Nanobody variants against an acyl dehydratase

The target is an acyl dehydratase from Nitrosospira, an enzyme of a family that removes water from acyl thioesters. The sequence shown may be one domain of it.

Target: MPLPRDAPPARYLDDMKVGLRFAGDPRVVQEQEIIAFARQFDPQPFHIDAALASQTLFGGLIASGWHTAAMTMRLLLEAFPIGDGTIGLGGEAAWPNPVRANDAIHIEGEVSAVKPSRSHDDRGIVTVRTETKNQNGDVVQTLTANLLVFRRKSKSA

The binder is a nanobody, numbered here sequentially along its chain.

Starting binder: QVQLVESGGGLVQAGGTLKLSCAASGSIFPAFRMAWYRQAPGKQRELVASIFTKGYTLYADSVKGRFTISKDNAENTLYLRMNSLKPEDTAVYYCKATKIYRRKGNEYWGQGTQVTVSS

The predicted pose of the binder on its target:
Amino acid sequence: MPLPRDAPPARYLDDMKVGLRFAGDPRVVQEQEIIAFARQFDPQPFHIDAALASQTLFGGLIASGWHTAAMTMRLLLEAFPIGDGTIGLGGEAAWPNPVRANDAIHIEGEVSAVKPSRSHDDRGIVTVRTETKNQNGDVVQTLTANLLVFRRKSKSA
Amino acid sequence: QVQLVESGGGLVQAGGTLKLSCAASGSIFPAFRMAWYRQAPGKQRELVASIFTKGYTLYADSVKGRFTISKDNAENTLYLRMNSLKPEDTAVYYCKATKIYRRKGNEYWGQGTQVTVSS
């Protein structure tokens, strides 16, 4: 976890309510990061070769949608940390607009559902809707994620 | 309640400079993300620049390198310095303030100030 003094406090199920909003600081997406991720995970020409990408309908190099998802996860950890970790149970993602080299992306999110477990008193499912936006305000990813979230524990050593 | 009042718009020749101000009620700036938007006739309102609560600044591609967003927490005022103005920058410019970790409805807009750039 980076910089705990500057980070927002970790949230637990007890802190979650529908309509809770959060936002993160922007991060610049580097061309070398786009290429490196794509070579390992999504090696399509328009993600790894800027010259070939310029000849496609995209007009230039773009990040893999899965890379945008990974960067969004990092931004979520910075903006909306969850105690005991951010544990994803599934969700839906869409990529309405591409991420390009030198874009600055940030997130804006909202808790859309909180469902305490019927089987376990110490946890619940929290649904979070997140938009990832570039410097022009374009949405480059939407994410609706179902997260396993625990209640705060009072036990200490 | 937050009220935002923009000023500093006007008519300027291409290549010119203007400085917009947005005065806010109360001492709210440390807790709010601030932004400038603009809307040209017949177009949708678009983001121009943002300043985040920790001071990070973000600029739309169309204005990067020419415009500078800043704020003065002591004066509770947001600024947009616009250099090298182009006719394409002609629009009504709006100040926006948003408080994070709040319910819907914690978004405030000013009334707008007209900027006209003649060729």

The site on the target is mostly strand and loop. Target residues Gly19 to Gly24 form one strand, and Ala104, His106 and Glu108 lie in another. Loops add Lys17, Asp25, Pro26, Gln135 and Asn136. The surface is mixed: Phe22, Ala23 and Pro26 are nonpolar, Asp25 and Glu108 are acidic, and Lys17 and Arg21 are basic.

Structures and outcomes alike are computed, not measured, so whether any of these designs really binds is unknown. Each variant starts from the incumbent, the best design so far, and replaces it only if predicted to bind better.

1. If we make Y56F and L58G together, do we lose affinity? Prediction: yes, affinity falls, and the starting design stays the incumbent. Both mutations are in CDR2. In the incumbent, binder Tyr56 packs against target Asp25 and Pro26, and binder Leu58 also touches Pro26. The variant gives no interface reliable enough to read. Glycine has no side chain to cover Pro26, which may contribute, but the pair cannot be separated.

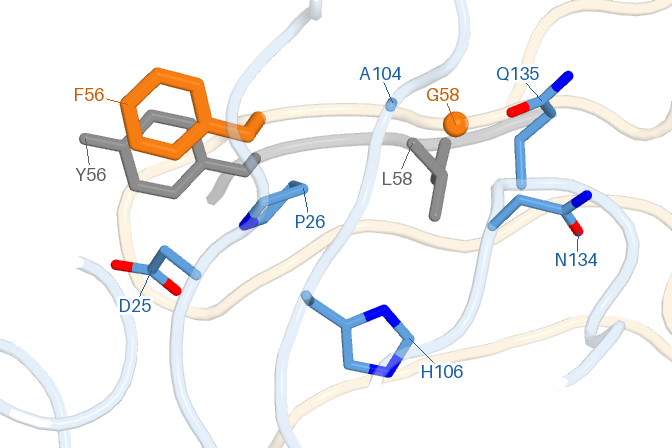
Close-up of Y56F and L58G, old side chains gray and new ones orange, with target residues including Asp25, Pro26 and Gln135 in blue. Here and below, any dashes link polar atoms that lie close in one sampled model; some don't hold up in repeat predictions, and the text doesn't count them.

2. Could Y56I in CDR2 and I100V in CDR3 cost the binder some of its grip on the target? Prediction: no, the grip tightens, and this variant becomes the incumbent. Ile56 still packs on target Asp25 and Pro26, and Val100 still packs on Phe22 and Ala23, as the old residues did. Elsewhere, binder Tyr101 gains contact with Pro8, while binder Asp61 loses its packing on Gln135. These small shifts do not clearly explain the gain, nor show which mutation matters.

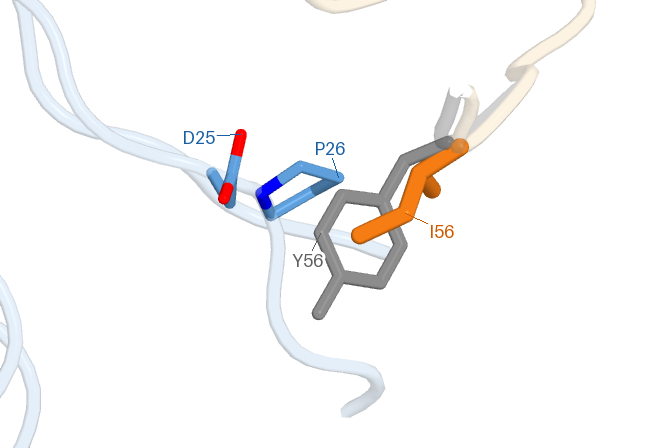
Close-up of Y56I, with target residues Asp25 and Pro26.

3. Does V100G reduce the binder's affinity for the target? Prediction: yes, affinity decreases greatly, and the incumbent stays. Val100, in CDR3, packs on target Phe22 and Ala23. With glycine there, no dependable interface is modelled. A likely reason is that glycine offers no side chain to this nonpolar patch and also makes the loop more flexible.

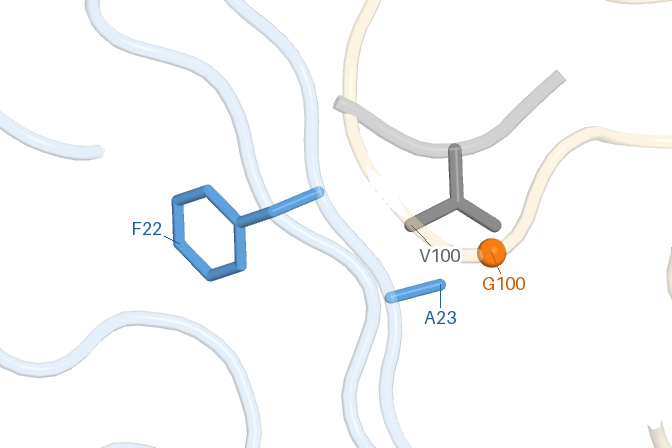
Close-up of V100G, with target residues Phe22 and Ala23.

4. If we make F52L, do we lose affinity? Prediction: yes, affinity falls sharply, and the incumbent stays. Phe52, in CDR2, packs on target Pro26 and His106. The leucine variant has no trustworthy modelled contacts. Leucine is nonpolar too, but it lacks the aromatic ring, which may be what this spot between a proline and a histidine needs.

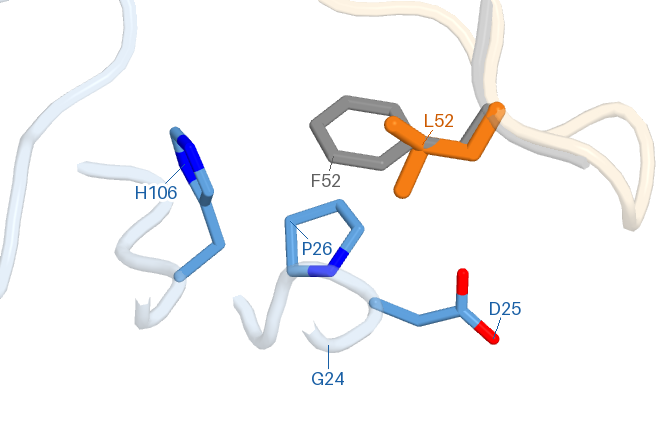
Close-up of F52L, the variant laid onto the earlier design's pose, with target residues Gly24, Asp25, Pro26 and His106.

5. Could V100A cost the binder some of its grip on the target? Prediction: no, the grip stays about as before, so the incumbent is kept and the mutation is not carried forward. Val100's packing on target Phe22 and Ala23 gives way to a backbone-to-backbone hydrogen bond between Ala100 and Ala23. Binder Tyr101 loses its backbone hydrogen bond with Arg21, and binder Arg103 its packing on Lys17. Perhaps the new bond offsets the losses.

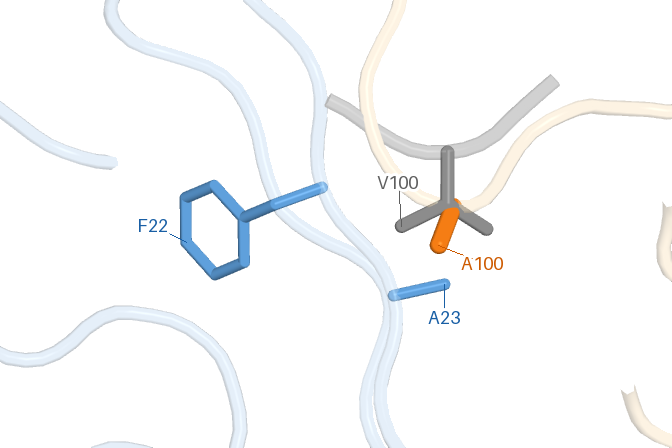
Close-up of V100A, with target residues Phe22 and Ala23.

6. Does the pair R33A in CDR1 and R103L in CDR3 reduce the binder's affinity for the target? Prediction: yes, affinity decreases greatly, and the incumbent stays. Binder Arg33 forms a salt bridge with target Glu108 and a hydrogen bond to His106. Binder Arg103 packs on Lys17 despite their like charges. The variant yields no reliable contacts. Alanine cannot replace Arg33's charge, a plausible cause, though the two mutations are not separated.

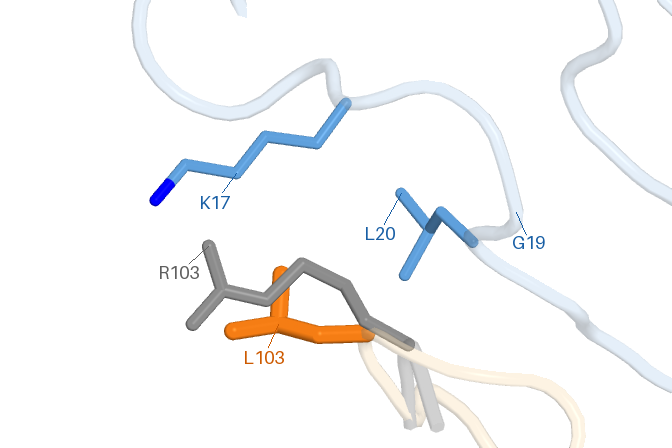
Close-up of R103L, with target residues Lys17, Gly19 and Leu20.

7. If we make Y101I and R103H, both in CDR3, do we lose affinity? Prediction: no, we gain it, and this variant becomes the incumbent. Tyr101 packs on target Pro8 and Phe22, and hydrogen-bonds to Arg21 and to the backbone of Ala79; Ile101 keeps only the Phe22 packing. His103 packs on Leu20, where Arg103 sat against Lys17. Binder Val100 gains a backbone hydrogen bond with Ala23, and binder Arg102 packs on Arg21 despite like charge. Easing the repulsion at Lys17 may help, but the pair shares the credit.

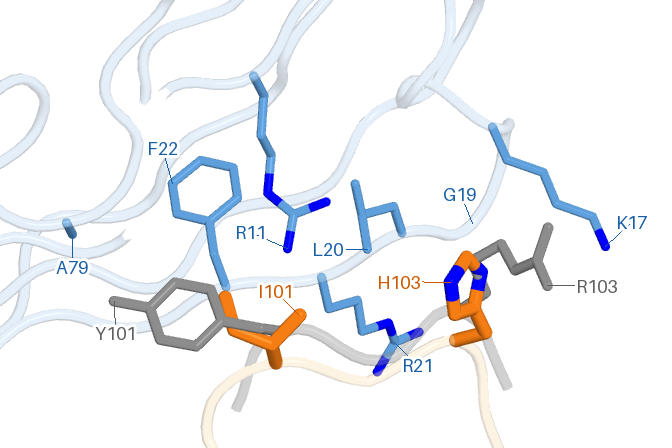
Close-up of Y101I and R103H, with target residues including Lys17, Leu20, Arg21, Phe22 and Ala79.

8. Could F52W cost the binder some of its grip on the target? Prediction: yes, the grip loosens greatly, and the incumbent stays. Trp52 keeps Phe52's packing on target Pro26 and His106 and adds Gly24 and Asp25. Binder Lys54 also gains packing on Asp25, while binder Leu58 loses Gln135. The contacts alone do not explain so large a drop; tryptophan's extra bulk may fit poorly.

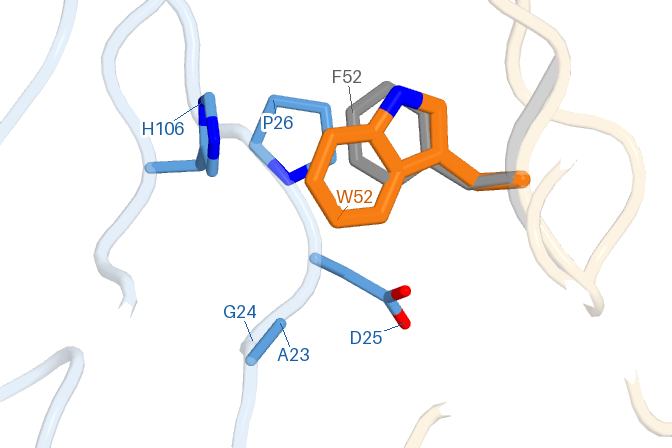
Close-up of F52W, with target residues Ala23, Gly24, Asp25, Pro26 and His106.

9. Does the pair I56P in CDR2 and V100I in CDR3 reduce the binder's affinity for the target? Prediction: yes, affinity decreases greatly, and the incumbent stays. Ile56 packs on target Asp25 and Pro26, and Val100 shares a backbone hydrogen bond with Ala23. Neither contact can be read with confidence in the variant. Proline stiffens the backbone and could distort CDR2, but the mutations come together, so this remains a guess.

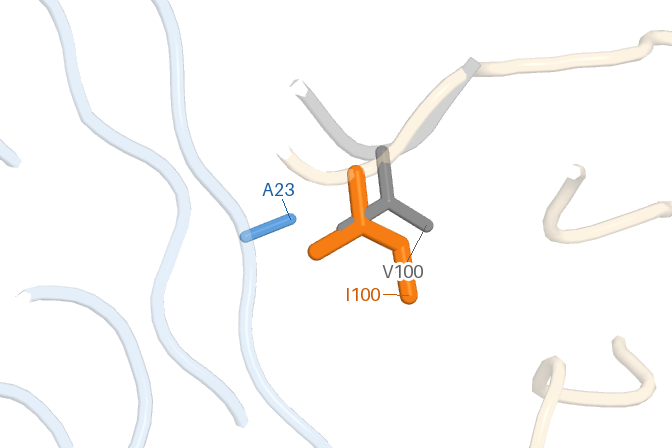
Close-up of V100I, with target residue Ala23.

10. If we make I101R and H103R, both in CDR3, do we lose affinity? Prediction: yes, affinity falls, and the incumbent stays. Ile101 packs on target Phe22, whereas Arg101 packs on Pro8. His103 packs on Leu20, whereas Arg103 sits near Lys17 with like charge. Binder Lys104 gains a backbone hydrogen bond with Gly19, and binder Val100 exchanges its backbone bond to Ala23 for packing there. Binder Arg102 leaves Arg21. Added positive charge near Lys17 is a likely drawback, though the pair is unresolved.

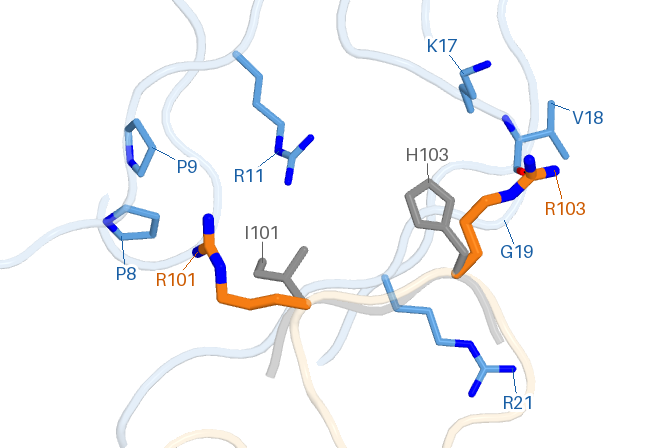
Close-up of I101R and H103R, with target residues including Pro8, Lys17, Val18, Gly19 and Arg21.

11. Could E107D in CDR3 cost the binder some of its grip on the target? Prediction: no, the grip tightens, and this variant becomes the incumbent. Neither Glu107 nor Asp107 has a steady contact with the target, and both are acidic. The changes lie elsewhere: binder Lys54 packs on target Asp25, and binder His103 packs on Gly19 and hydrogen-bonds to the backbone of Val18. Any effect is therefore indirect, and the contacts do not show how it arises.

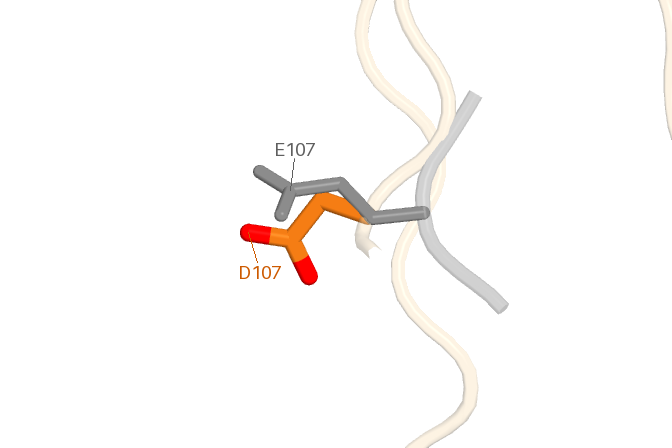
Close-up of E107D, with no target residue close enough to be drawn.

12. Does the pair R33L in CDR1 and G105L in CDR3 reduce the binder's affinity for the target? Prediction: yes, affinity decreases greatly, and the incumbent stays. Arg33 hydrogen-bonds to target His106 and forms a salt bridge with Glu108, while Gly105 has no steady target contact. The variant has no dependable modelled interface. Leucine leaves Glu108 without a charged partner, a plausible cause, but G105L may contribute.

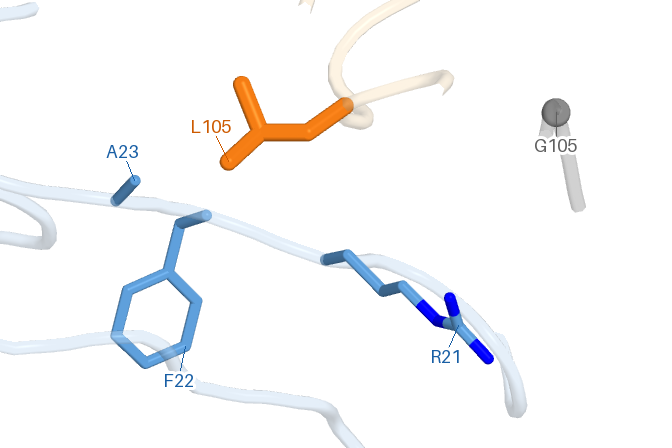
Close-up of G105L, the variant laid onto the earlier design's pose, with target residues Arg21, Phe22 and Ala23.

13. If we make F52L in CDR2 and I101Y in CDR3, do we lose affinity? Prediction: yes, affinity falls sharply, and the incumbent stays. Phe52 packs on target Pro26 and His106, and Ile101 on Phe22; neither contact is reliably modelled afterward. F52L alone is also predicted to be very costly in an earlier incumbent, so losing the aromatic ring may account for much of this drop. The share due to I101Y is unknown.

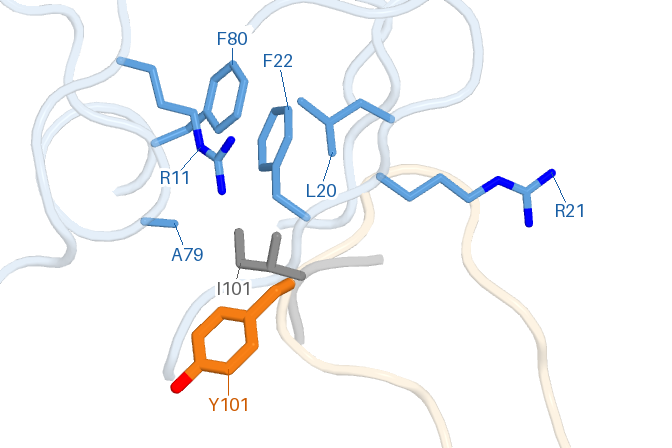
Close-up of I101Y, the variant laid onto the earlier design's pose, with target residues including Leu20, Arg21, Phe22 and Ala79.

14. Could T98L in CDR3 cost the binder some of its grip on the target? Prediction: no, the grip tightens, and this variant becomes the incumbent. Thr98 has no steady target contact, and Leu98 makes only glancing ones with target Ala23 and Glu108. Binder Val100 now also packs on Ala23. Leucine's more nonpolar side chain may suit the surroundings of Ala23, but such light contact leaves the reason uncertain.

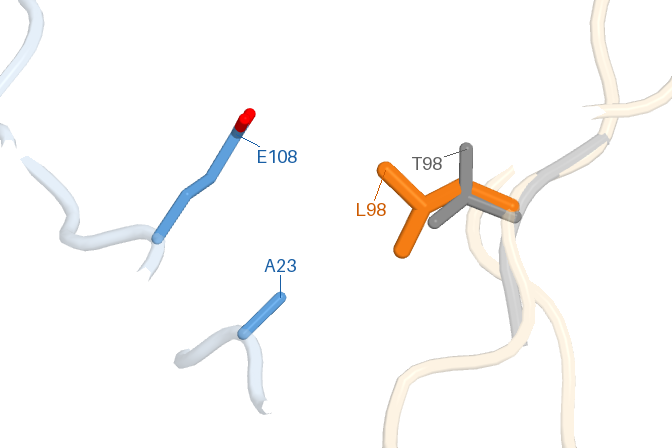
Close-up of T98L, with target residues Ala23 and Glu108.

15. Does the pair F52E in CDR2 and L98F in CDR3 reduce the binder's affinity for the target? Prediction: yes, affinity decreases greatly, and the incumbent stays. Phe52 packs on target Pro26 and His106, while Leu98 only grazes Ala23 and Glu108. The variant offers no reliable contacts. Glutamate puts a negative charge in place of a nonpolar ring, close to acidic Asp25, which probably hurts; L98F's part is not isolated.

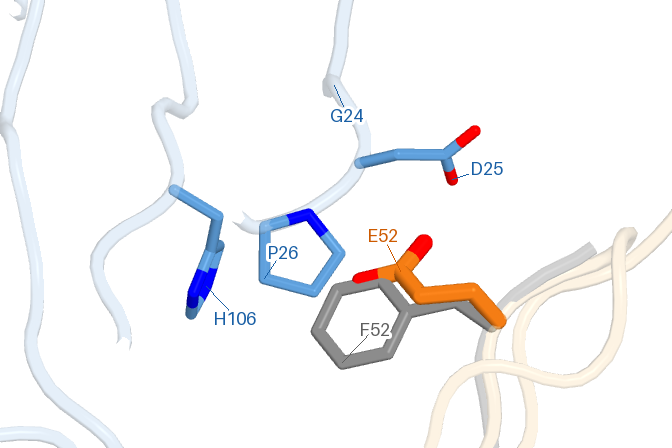
Close-up of F52E, the variant laid onto the earlier design's pose, with target residues Gly24, Asp25, Pro26 and His106.

The last incumbent is thus the best design overall, combining Y56I, T98L, I100V, Y101I, R103H and E107D. It is predicted to bind far better than the starting design.

Final binder: QVQLVESGGGLVQAGGTLKLSCAASGSIFPAFRMAWYRQAPGKQRELVASIFTKGITLYADSVKGRFTISKDNAENTLYLRMNSLKPEDTAVYYCKALKVIRHKGNDYWGQGTQVTVSS

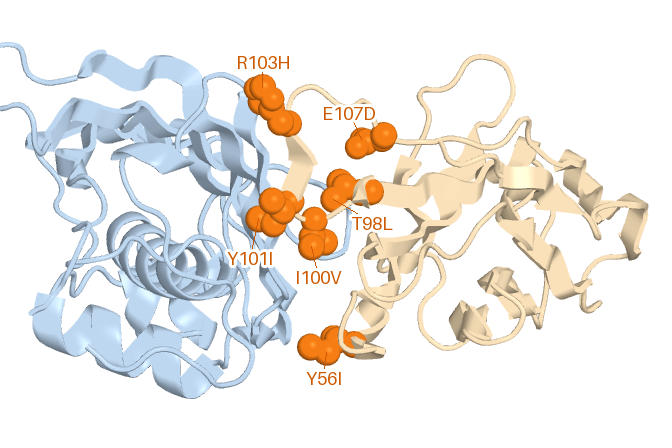
The whole final complex, target pale blue and binder pale orange, with the side chains that differ from the start as orange spheres.

What does this target want from a binder? The predictions favor phenylalanine at binder position 52, against target Pro26 and His106. Leucine and tryptophan each fail there alone, and glutamate fails in a pair, so both ring and size seem to matter. They also favor keeping Arg33, whose positive charge meets Glu108; both variants that remove it do far worse, though each carries a second mutation.

At position 100, beside Phe22 and Ala23, a small nonpolar side chain seems to suffice: valine and alanine score alike, while glycine is costly. Position 101 accepts isoleucine against Phe22. At 103, histidine looks better suited than arginine, which meets the like charge of Lys17, but both positions changed only in pairs. Isoleucine at 56 sits well against Pro26, while proline there is best avoided, with the same caution.

Binder Lys54, paired with Asp25, and Asp61, hydrogen-bonded to Gln135 and Asn136, persist in the final model but were never varied, so their importance is inferred. Finally, E107D and T98L suggest that positions with little or no direct contact are worth testing too.